Redesigning a nanobody against a bacterial DUF5619 domain-containing protein

The target, a bacterial DUF5619 domain-containing protein: MRTINIKLEGEAVDYRQAAELAKSKAEREMPEAMLIAWNDRQRDIHSPSCLKCEIRNEAGWEIYGRNHGGCLRISVNDDDFVFIYGTL

The starting nanobody, numbered sequentially like the target: QVQLVESGGGLVQPGGRLRLSCAASGFTFPILHVQWYRQSPGTERELVAAILMMLGTTDYGDSVKGRFTISRDNAKTTVYLEMNSLKPEDTATYYCSAADEFEVYWGRGTQVTVSS

Folding the sequences together gives this model.
């Protein structure tokens, strides 16, 4: 899975800012970008929840994204926020 | 305001069937996932089934695979869990969860009791 890393400077980057940037970036990379999975380390929540918690240090939402057509992983601020996109 | 309302729980004998519904309202962004969880007293919450709303792709926990089916209506506002061949071990409070691109939401749950 291809990864893009985005660094945002500033103290108050939150999930919504990260999500909007990731969406804009994904749409520039793919004609019909579809969000498949996401993780927010600050709120300690993710979508979807893991059917299995972790396998060999890989979180369930990462595994889900890879197995359901994810082809682009967007990391904001060293995985503080992660978005996995596929195409329709 | 986003709301998820579960219904369809109840008391059923082993080998029976039930259909749970999760009615979603108030979403302003597309729903990405809908998931059913269950929890028995003294245990951690367990993922039962999931549907990726845009594609209709489904996933199931190993303990329910082949017995439970998750589906959605054409309007994509209600998600169902068809439960067949119910066992006492399926006794739990069943919760609906849904996520859009920003948030994860939870329903209040519906009780399913499988007993003779």

All structures and changes in binding reported here are predicted, not measured.

Does F102L with E103R enhance affinity over the starting design, our first reference? No, predicted affinity is greatly diminished. In the reference's CDR3, Phe102 rests against the target's helical Tyr15, Arg16 and Ala19, and Glu103 forms a salt bridge with the target's Arg43. The variant cannot be placed reliably, but losing a ring and setting arginine opposite arginine are both plausible costs.

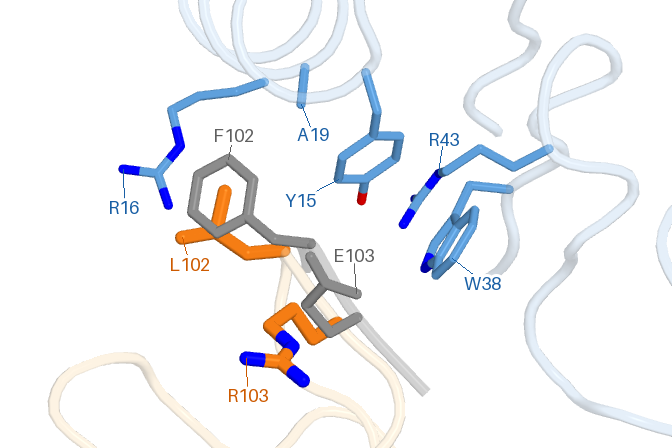
F102L and E103R near the target's Tyr15, Arg16, Ala19 and Arg43, with old side chains gray, new ones orange and target residues blue. Only one of the repeated predictions is pictured each time, with dashes for its possible hydrogen bonds; the discussion ignores those that don't recur across predictions.

Which way do T58A and F102Y shift affinity? Upward, by prediction, and this becomes the reference. Tyr102 keeps phenylalanine's helix contacts and its backbone hydrogen bond to the target's Arg43, while CDR2 position 58 makes no lasting contact either way. The contacts do not explain the gain.

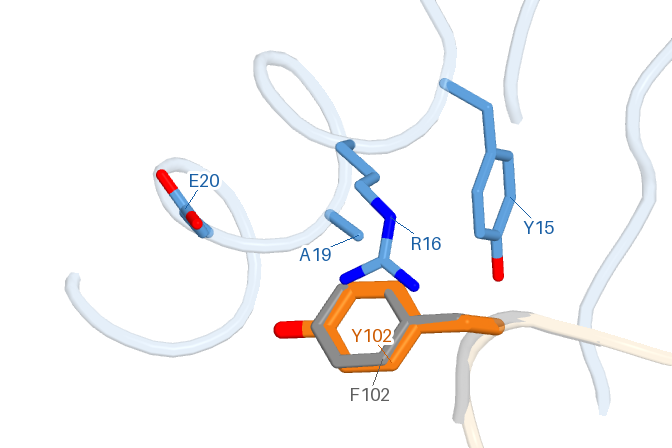
F102Y beside the target's Tyr15, Arg16, Ala19 and Glu20.

With Y102H and E103R, does the nanobody bind more or less avidly than the reference? Much less avidly, the model says. His102 keeps the backbone bond but loses the packing on the target's helix. Arg103 gives up the salt bridge and only grazes the target's Trp38 and Arg43.

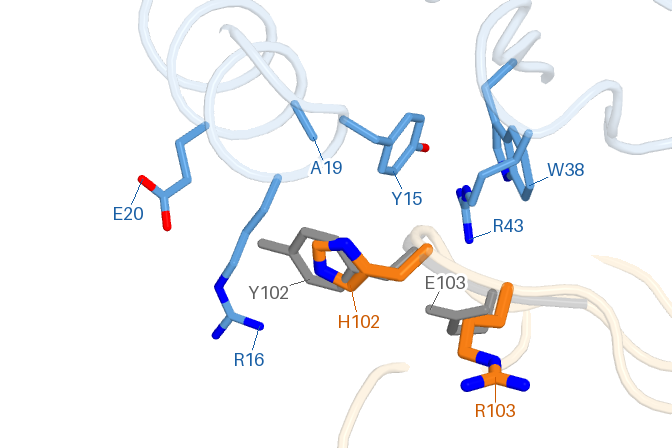
Y102H and E103R with the target's Tyr15, Arg16, Ala19, Trp38 and Arg43.

Do L32F and E101S improve affinity? No, it is expected to fall steeply. In the reference, CDR1's Leu32 sits against the target's Leu35, while CDR3's Glu101 pairs with the target's Lys23 and bonds through its backbone to Tyr15. The variant's placement is too uncertain to show which replacement matters.

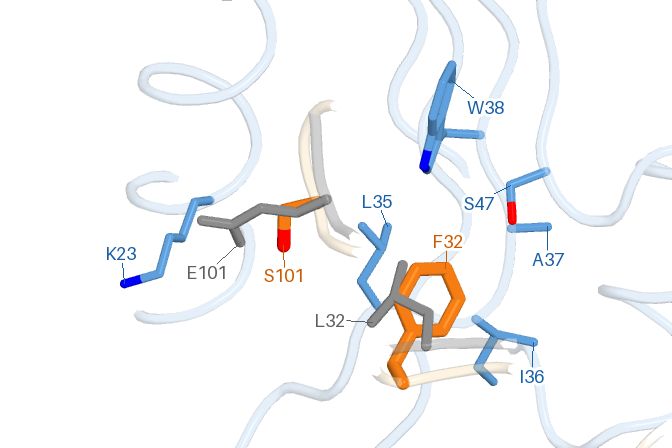
L32F and E101S near the target's Lys23, Leu35, Ile36 and Trp38.

Where do E101Y and Y102W take affinity? Predicted affinity drops. Tyr101 trades the salt bridge for packing against the target's Lys23 and Leu35, and Trp102 extends its helix contacts to Glu20. Both backbone bonds survive, so covering more surface seems insufficient here.

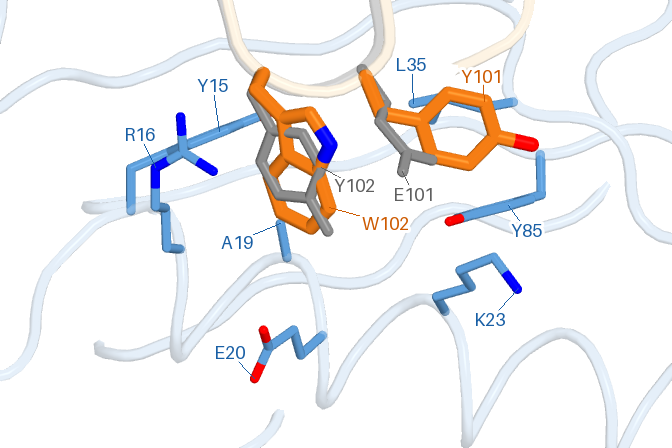
Y102W and E101Y among the target's Tyr15, Arg16, Ala19, Glu20, Lys23 and Leu35.

Is binding more or less avid with L32N and D100F? Far less avid in the prediction, with no dependable binding arrangement. Asparagine puts a polar group where leucine met the target's greasy Leu35. Phenylalanine adds bulk in CDR3, where Asp100's backbone bonded to the target's Trp38. Either could be disruptive.

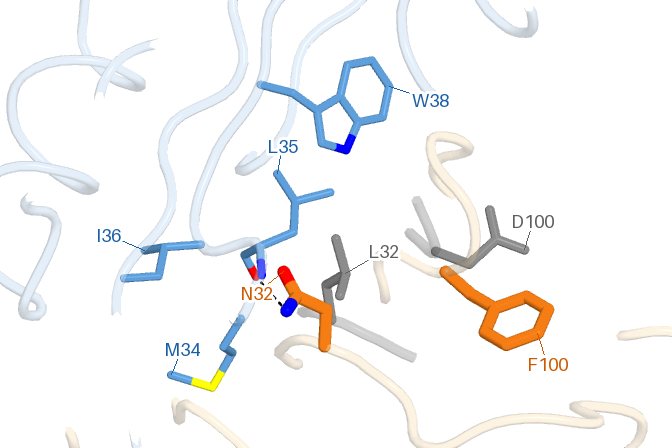
L32N and D100F near the target's Met34, Leu35, Ile36 and Trp38.

Does L32F with D59N enhance affinity? No, computed affinity is sharply diminished, and the complex is poorly defined. In the reference, CDR2's Asp59 touches the target's Leu51 and hydrogen-bonds to His68. Asparagine keeps its shape but removes its charge. Phe32 has now appeared in two large losses, suggesting limited room there, though it always had a partner.

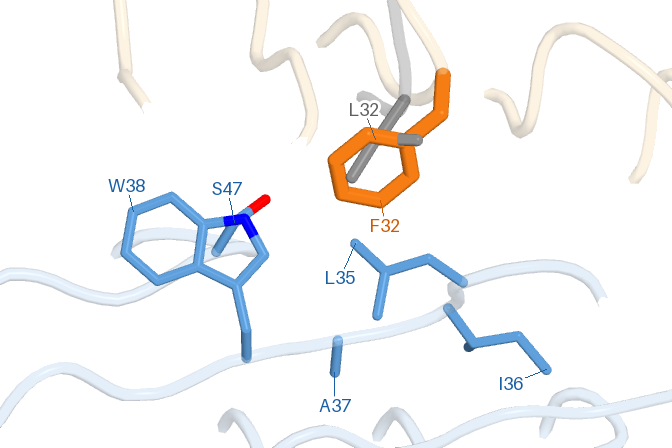
L32F beside the target's Leu35, Ile36 and Trp38.

In which direction do H33T and Y102K move affinity? Far downward, by prediction, leaving no clear binding mode. CDR1's His33 had bonded to the backbone of the target's Ile36 and nestled against Ser47, Pro48 and Tyr64. Threonine may be too short for that job, while Lys102 brings a positive charge toward the target's Arg16.

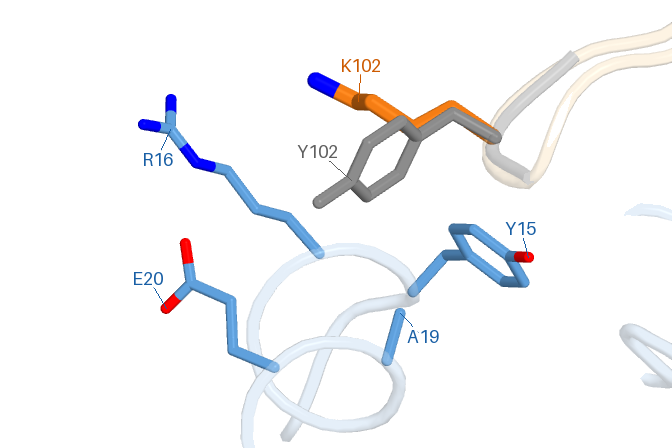
Y102K beside the target's Tyr15, Arg16, Ala19 and Glu20.

Do L55W and E101I make binding more or less avid? Less avid, as modelled. In CDR2, Trp55 leaves leucine's partner, the target's Met34, for Ile36 and Leu88. Ile101 loses the salt bridge but lies against the target's Ala19, Lys23 and Leu35, and framework Tyr37 gains a bond to the backbone of the target's Ser49. The new contacts apparently do not repay the old.

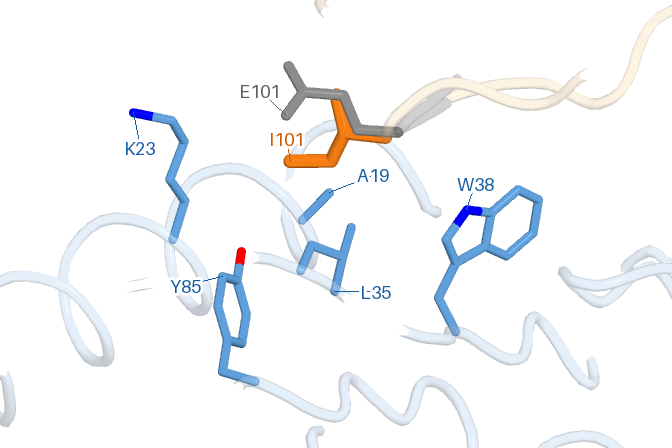
E101I near the target's Ala19, Lys23, Leu35 and Trp38.

Is affinity enhanced by H33M and D100V? No, the predicted loss is large, and the nanobody finds no convincing position. Methionine cannot donate a side-chain hydrogen bond as His33 did to the target's Ile36. Branched valine might also disturb the CDR3 backbone that meets the target's Trp38.

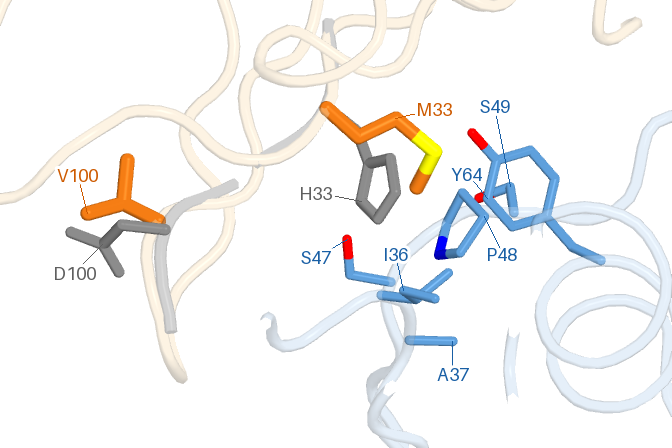
H33M and D100V laid onto the earlier design's pose, near the target's Ile36, Ser47, Pro48 and Tyr64.

Which way does affinity go with L52Q and E103D? It likely rises, and both replacements enter the reference. The shorter Asp103 keeps the salt bridge to the target's Arg43. CDR2 position 52 stays marginal, brushing the target's Met34 and Tyr64 instead of Tyr64 and His68. The binder's Tyr37 and Thr57 lose packing, and its Lys65 nears the target's like-charged Lys52, so the contacts offer no clear reason for the gain.

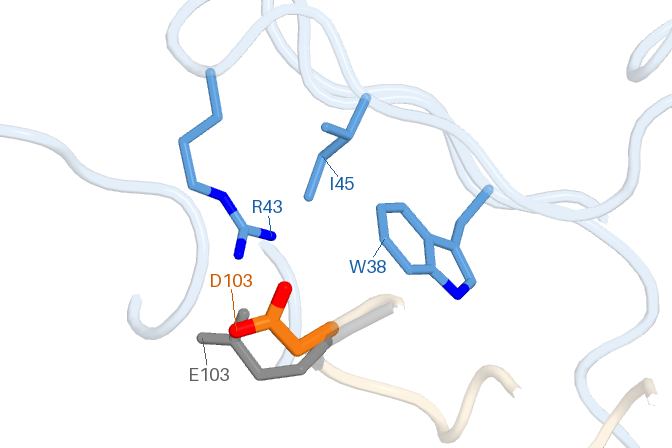
E103D with the target's Trp38, Arg43 and Ile45.

With Q52F and E101P, is binding more or less avid? More avid, the prediction says, making this the reference. Phe52 settles onto the target's Met34 and Ile36, hydrophobic strand residues that suit a ring. Pro101 drops the Lys23 salt bridge but keeps the backbone bond to the target's Tyr15 and touches Leu35, perhaps also stiffening CDR3. The binder's Lys65 no longer crowds the target's Lys52. This step cannot divide the credit between the replacements.

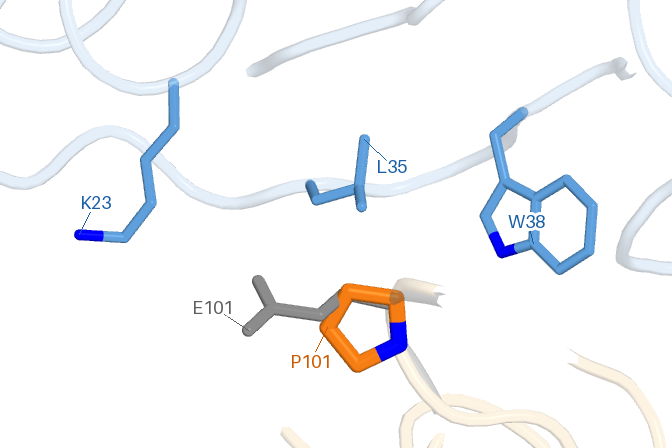
E101P near the target's Lys23, Leu35 and Trp38.

Do Q35N and T57A enhance affinity? No, modelled affinity falls a long way. CDR1's Gln35 bonded to the backbone of the target's Ser49, and asparagine, one carbon shorter, hardly reaches that residue. Position 57 only skims the target's His68 either way. The binder's His33 gains a bond to the target's Ser47, but Asp59 loses its bond to His68.

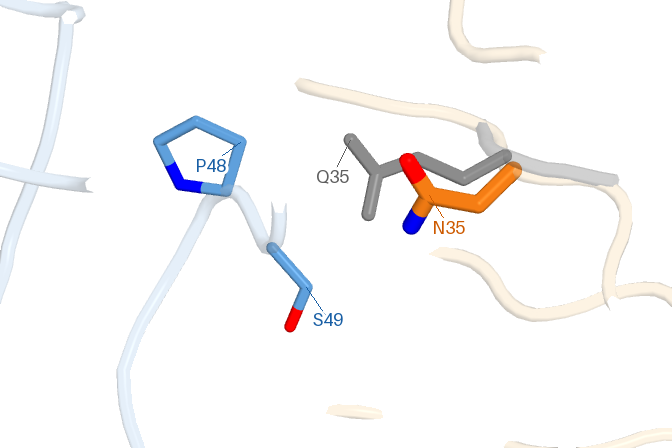
Q35N beside the target's Pro48 and Ser49.

How do F29W and Q35R shift affinity? Steeply downward, by prediction, with no trustworthy fit. CDR1's Phe29 had only slight contact with the target's Arg16. Arg35 is longer than glutamine and charged, so together with the asparagine result it hints that the target's Ser49 favors a particular reach.

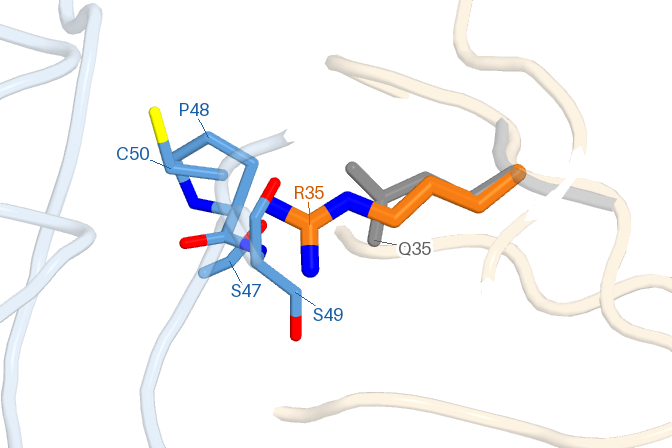
Q35R laid onto the earlier design's pose, near the target's Ser47, Pro48, Ser49 and Cys50.

Does the variant with D59M and D103Y bind more or less avidly? Much less avidly, as computed, and its position is uncertain. Two acids disappear at once, one bonded to the target's His68 and the other paired with Arg43. Neither neutral replacement can supply that charge.

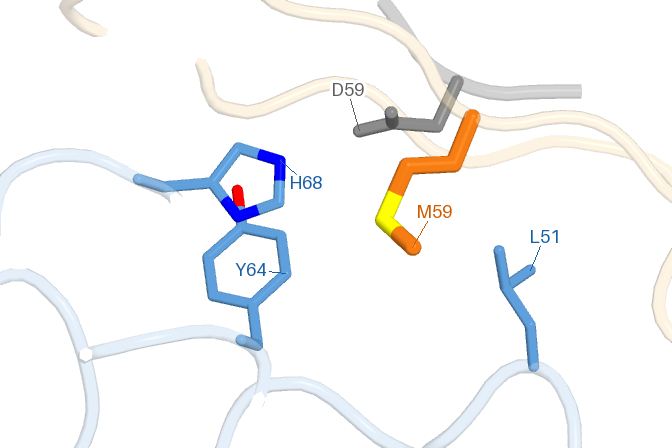
D59M near the target's Leu51, Tyr64 and His68.

Does A50V with Y102R raise affinity? No, a large drop is predicted, with no settled complex. CDR2's Ala50 only grazed the target's Leu51. Tyr102, besides lying on the target's helix, now hydrogen-bonds to Glu20 in the reference. Arginine might pair with that acid, but it sacrifices the ring and could repel the target's Arg16.

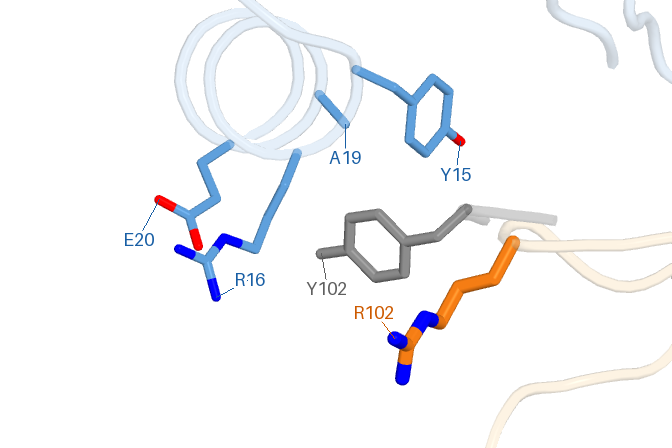
Y102R beside the target's Tyr15, Arg16, Ala19 and Glu20.

Which way do H33D and T57S push affinity? Predicted affinity goes far down. Asp33 bonds to the target's Ser47 and keeps Pro48, but loses Ile36 and Tyr64, while Ser57 drifts out of contact. The binder's Phe52 and Asp59 gain packing, but its Gln35 and Leu47 let go of the target's Ser49. His33 may help hold this whole region in place.

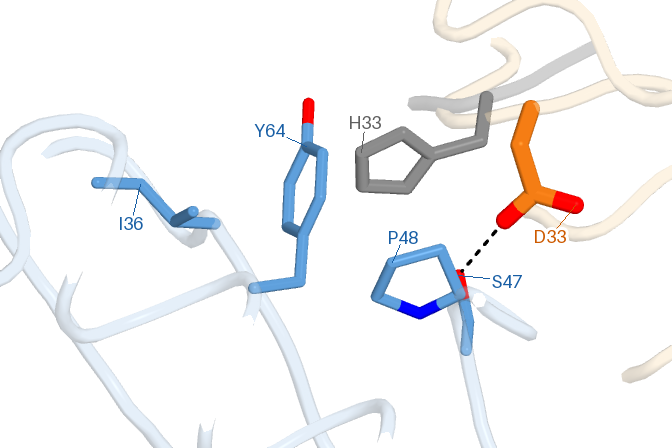
H33D among the target's Ile36, Ser47, Pro48 and Tyr64.

Is binding more or less avid with L32H and D100I? It is expected to be far less avid. His32 adds bonds to the backbone of the target's Leu35 and Ile36, and Ile100 keeps the backbone bond to Trp38. However, the binder's Pro101 switches its bond from the target's Tyr15 to Trp38, Asp59 releases His68, and framework Asp62 leaves the target's Lys52. Local gains seem to cost contacts elsewhere.

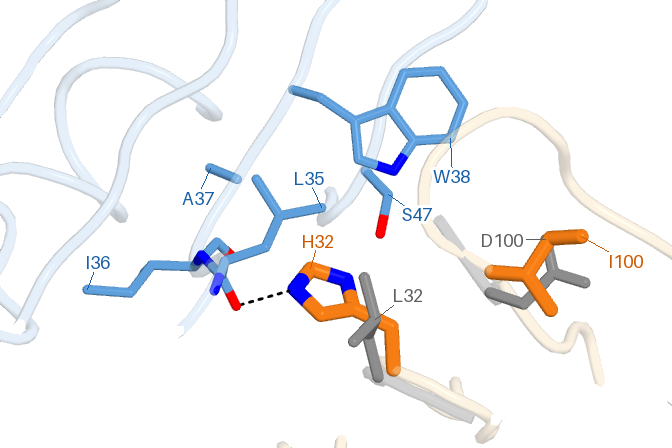
L32H and D100I near the target's Leu35, Ile36 and Trp38.

Do D59L and Y102W enhance affinity? No, predicted affinity is greatly diminished, and the variant cannot be positioned with confidence. Leucine cannot make Asp59's bond to the target's His68, and tryptophan lacks the hydroxyl tyrosine offers Glu20. Trp102 still fitted the helix in an earlier step, which casts some suspicion on Leu59, though the surrounding sequence differs.

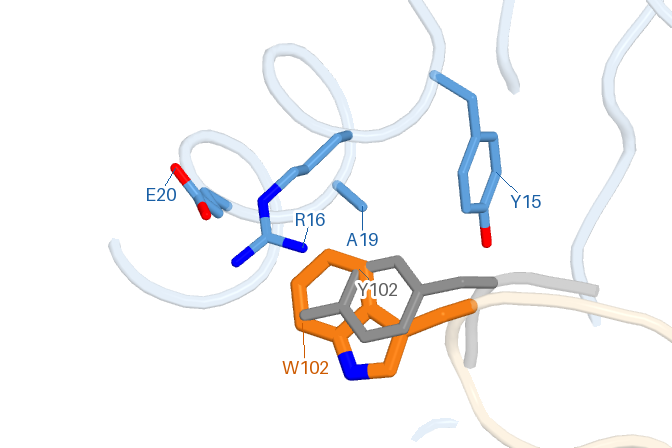
Y102W beside the target's Tyr15, Arg16, Ala19 and Glu20.

The best design carries L52F, T58A, E101P, F102Y and E103D. It has a confidently modelled interface and is predicted to bind far better than the start.

Its sequence: QVQLVESGGGLVQPGGRLRLSCAASGFTFPILHVQWYRQSPGTERELVAAIFMMLGTADYGDSVKGRFTISRDNAKTTVYLEMNSLKPEDTATYYCSAADPYDVYWGRGTQVTVSS

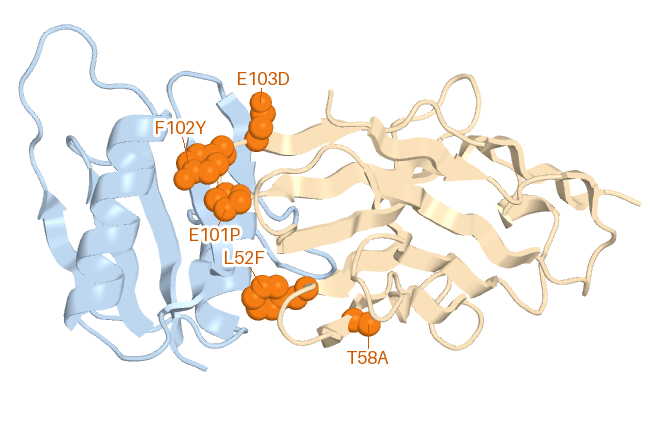
The final complex, with the target pale blue, the binder pale orange and side chains that differ from the start as orange spheres.

What does this target want? In CDR3, the predictions favor tyrosine at 102 against the target's helix and a short acid at 103 facing Arg43. They also favor Asp100 and Pro101, whose backbones bond to the target's Trp38 and Tyr15, with Val104 resting on Trp38. The target's Met34, Leu35 and Ile36 suit hydrophobic partners, here the binder's Leu32, Phe52, Met54 and Leu55.

The favored polar anchors are the binder's His33, Gln35 and Asp59, reaching the target's Ile36 backbone, Ser49 and His68. From the framework, Tyr37 and Leu47 also meet the target's Ser49, and Asp62 pairs with its Lys52.

The predictions argue against positive charge at binder positions 102 and 103, hydrophobic replacements for Asp100, and changes to Leu32 or the polar anchors. Since replacements always came in pairs, these are patterns rather than verdicts on single residues, but they favor preserving the existing hydrogen bonds over simply adding contacts.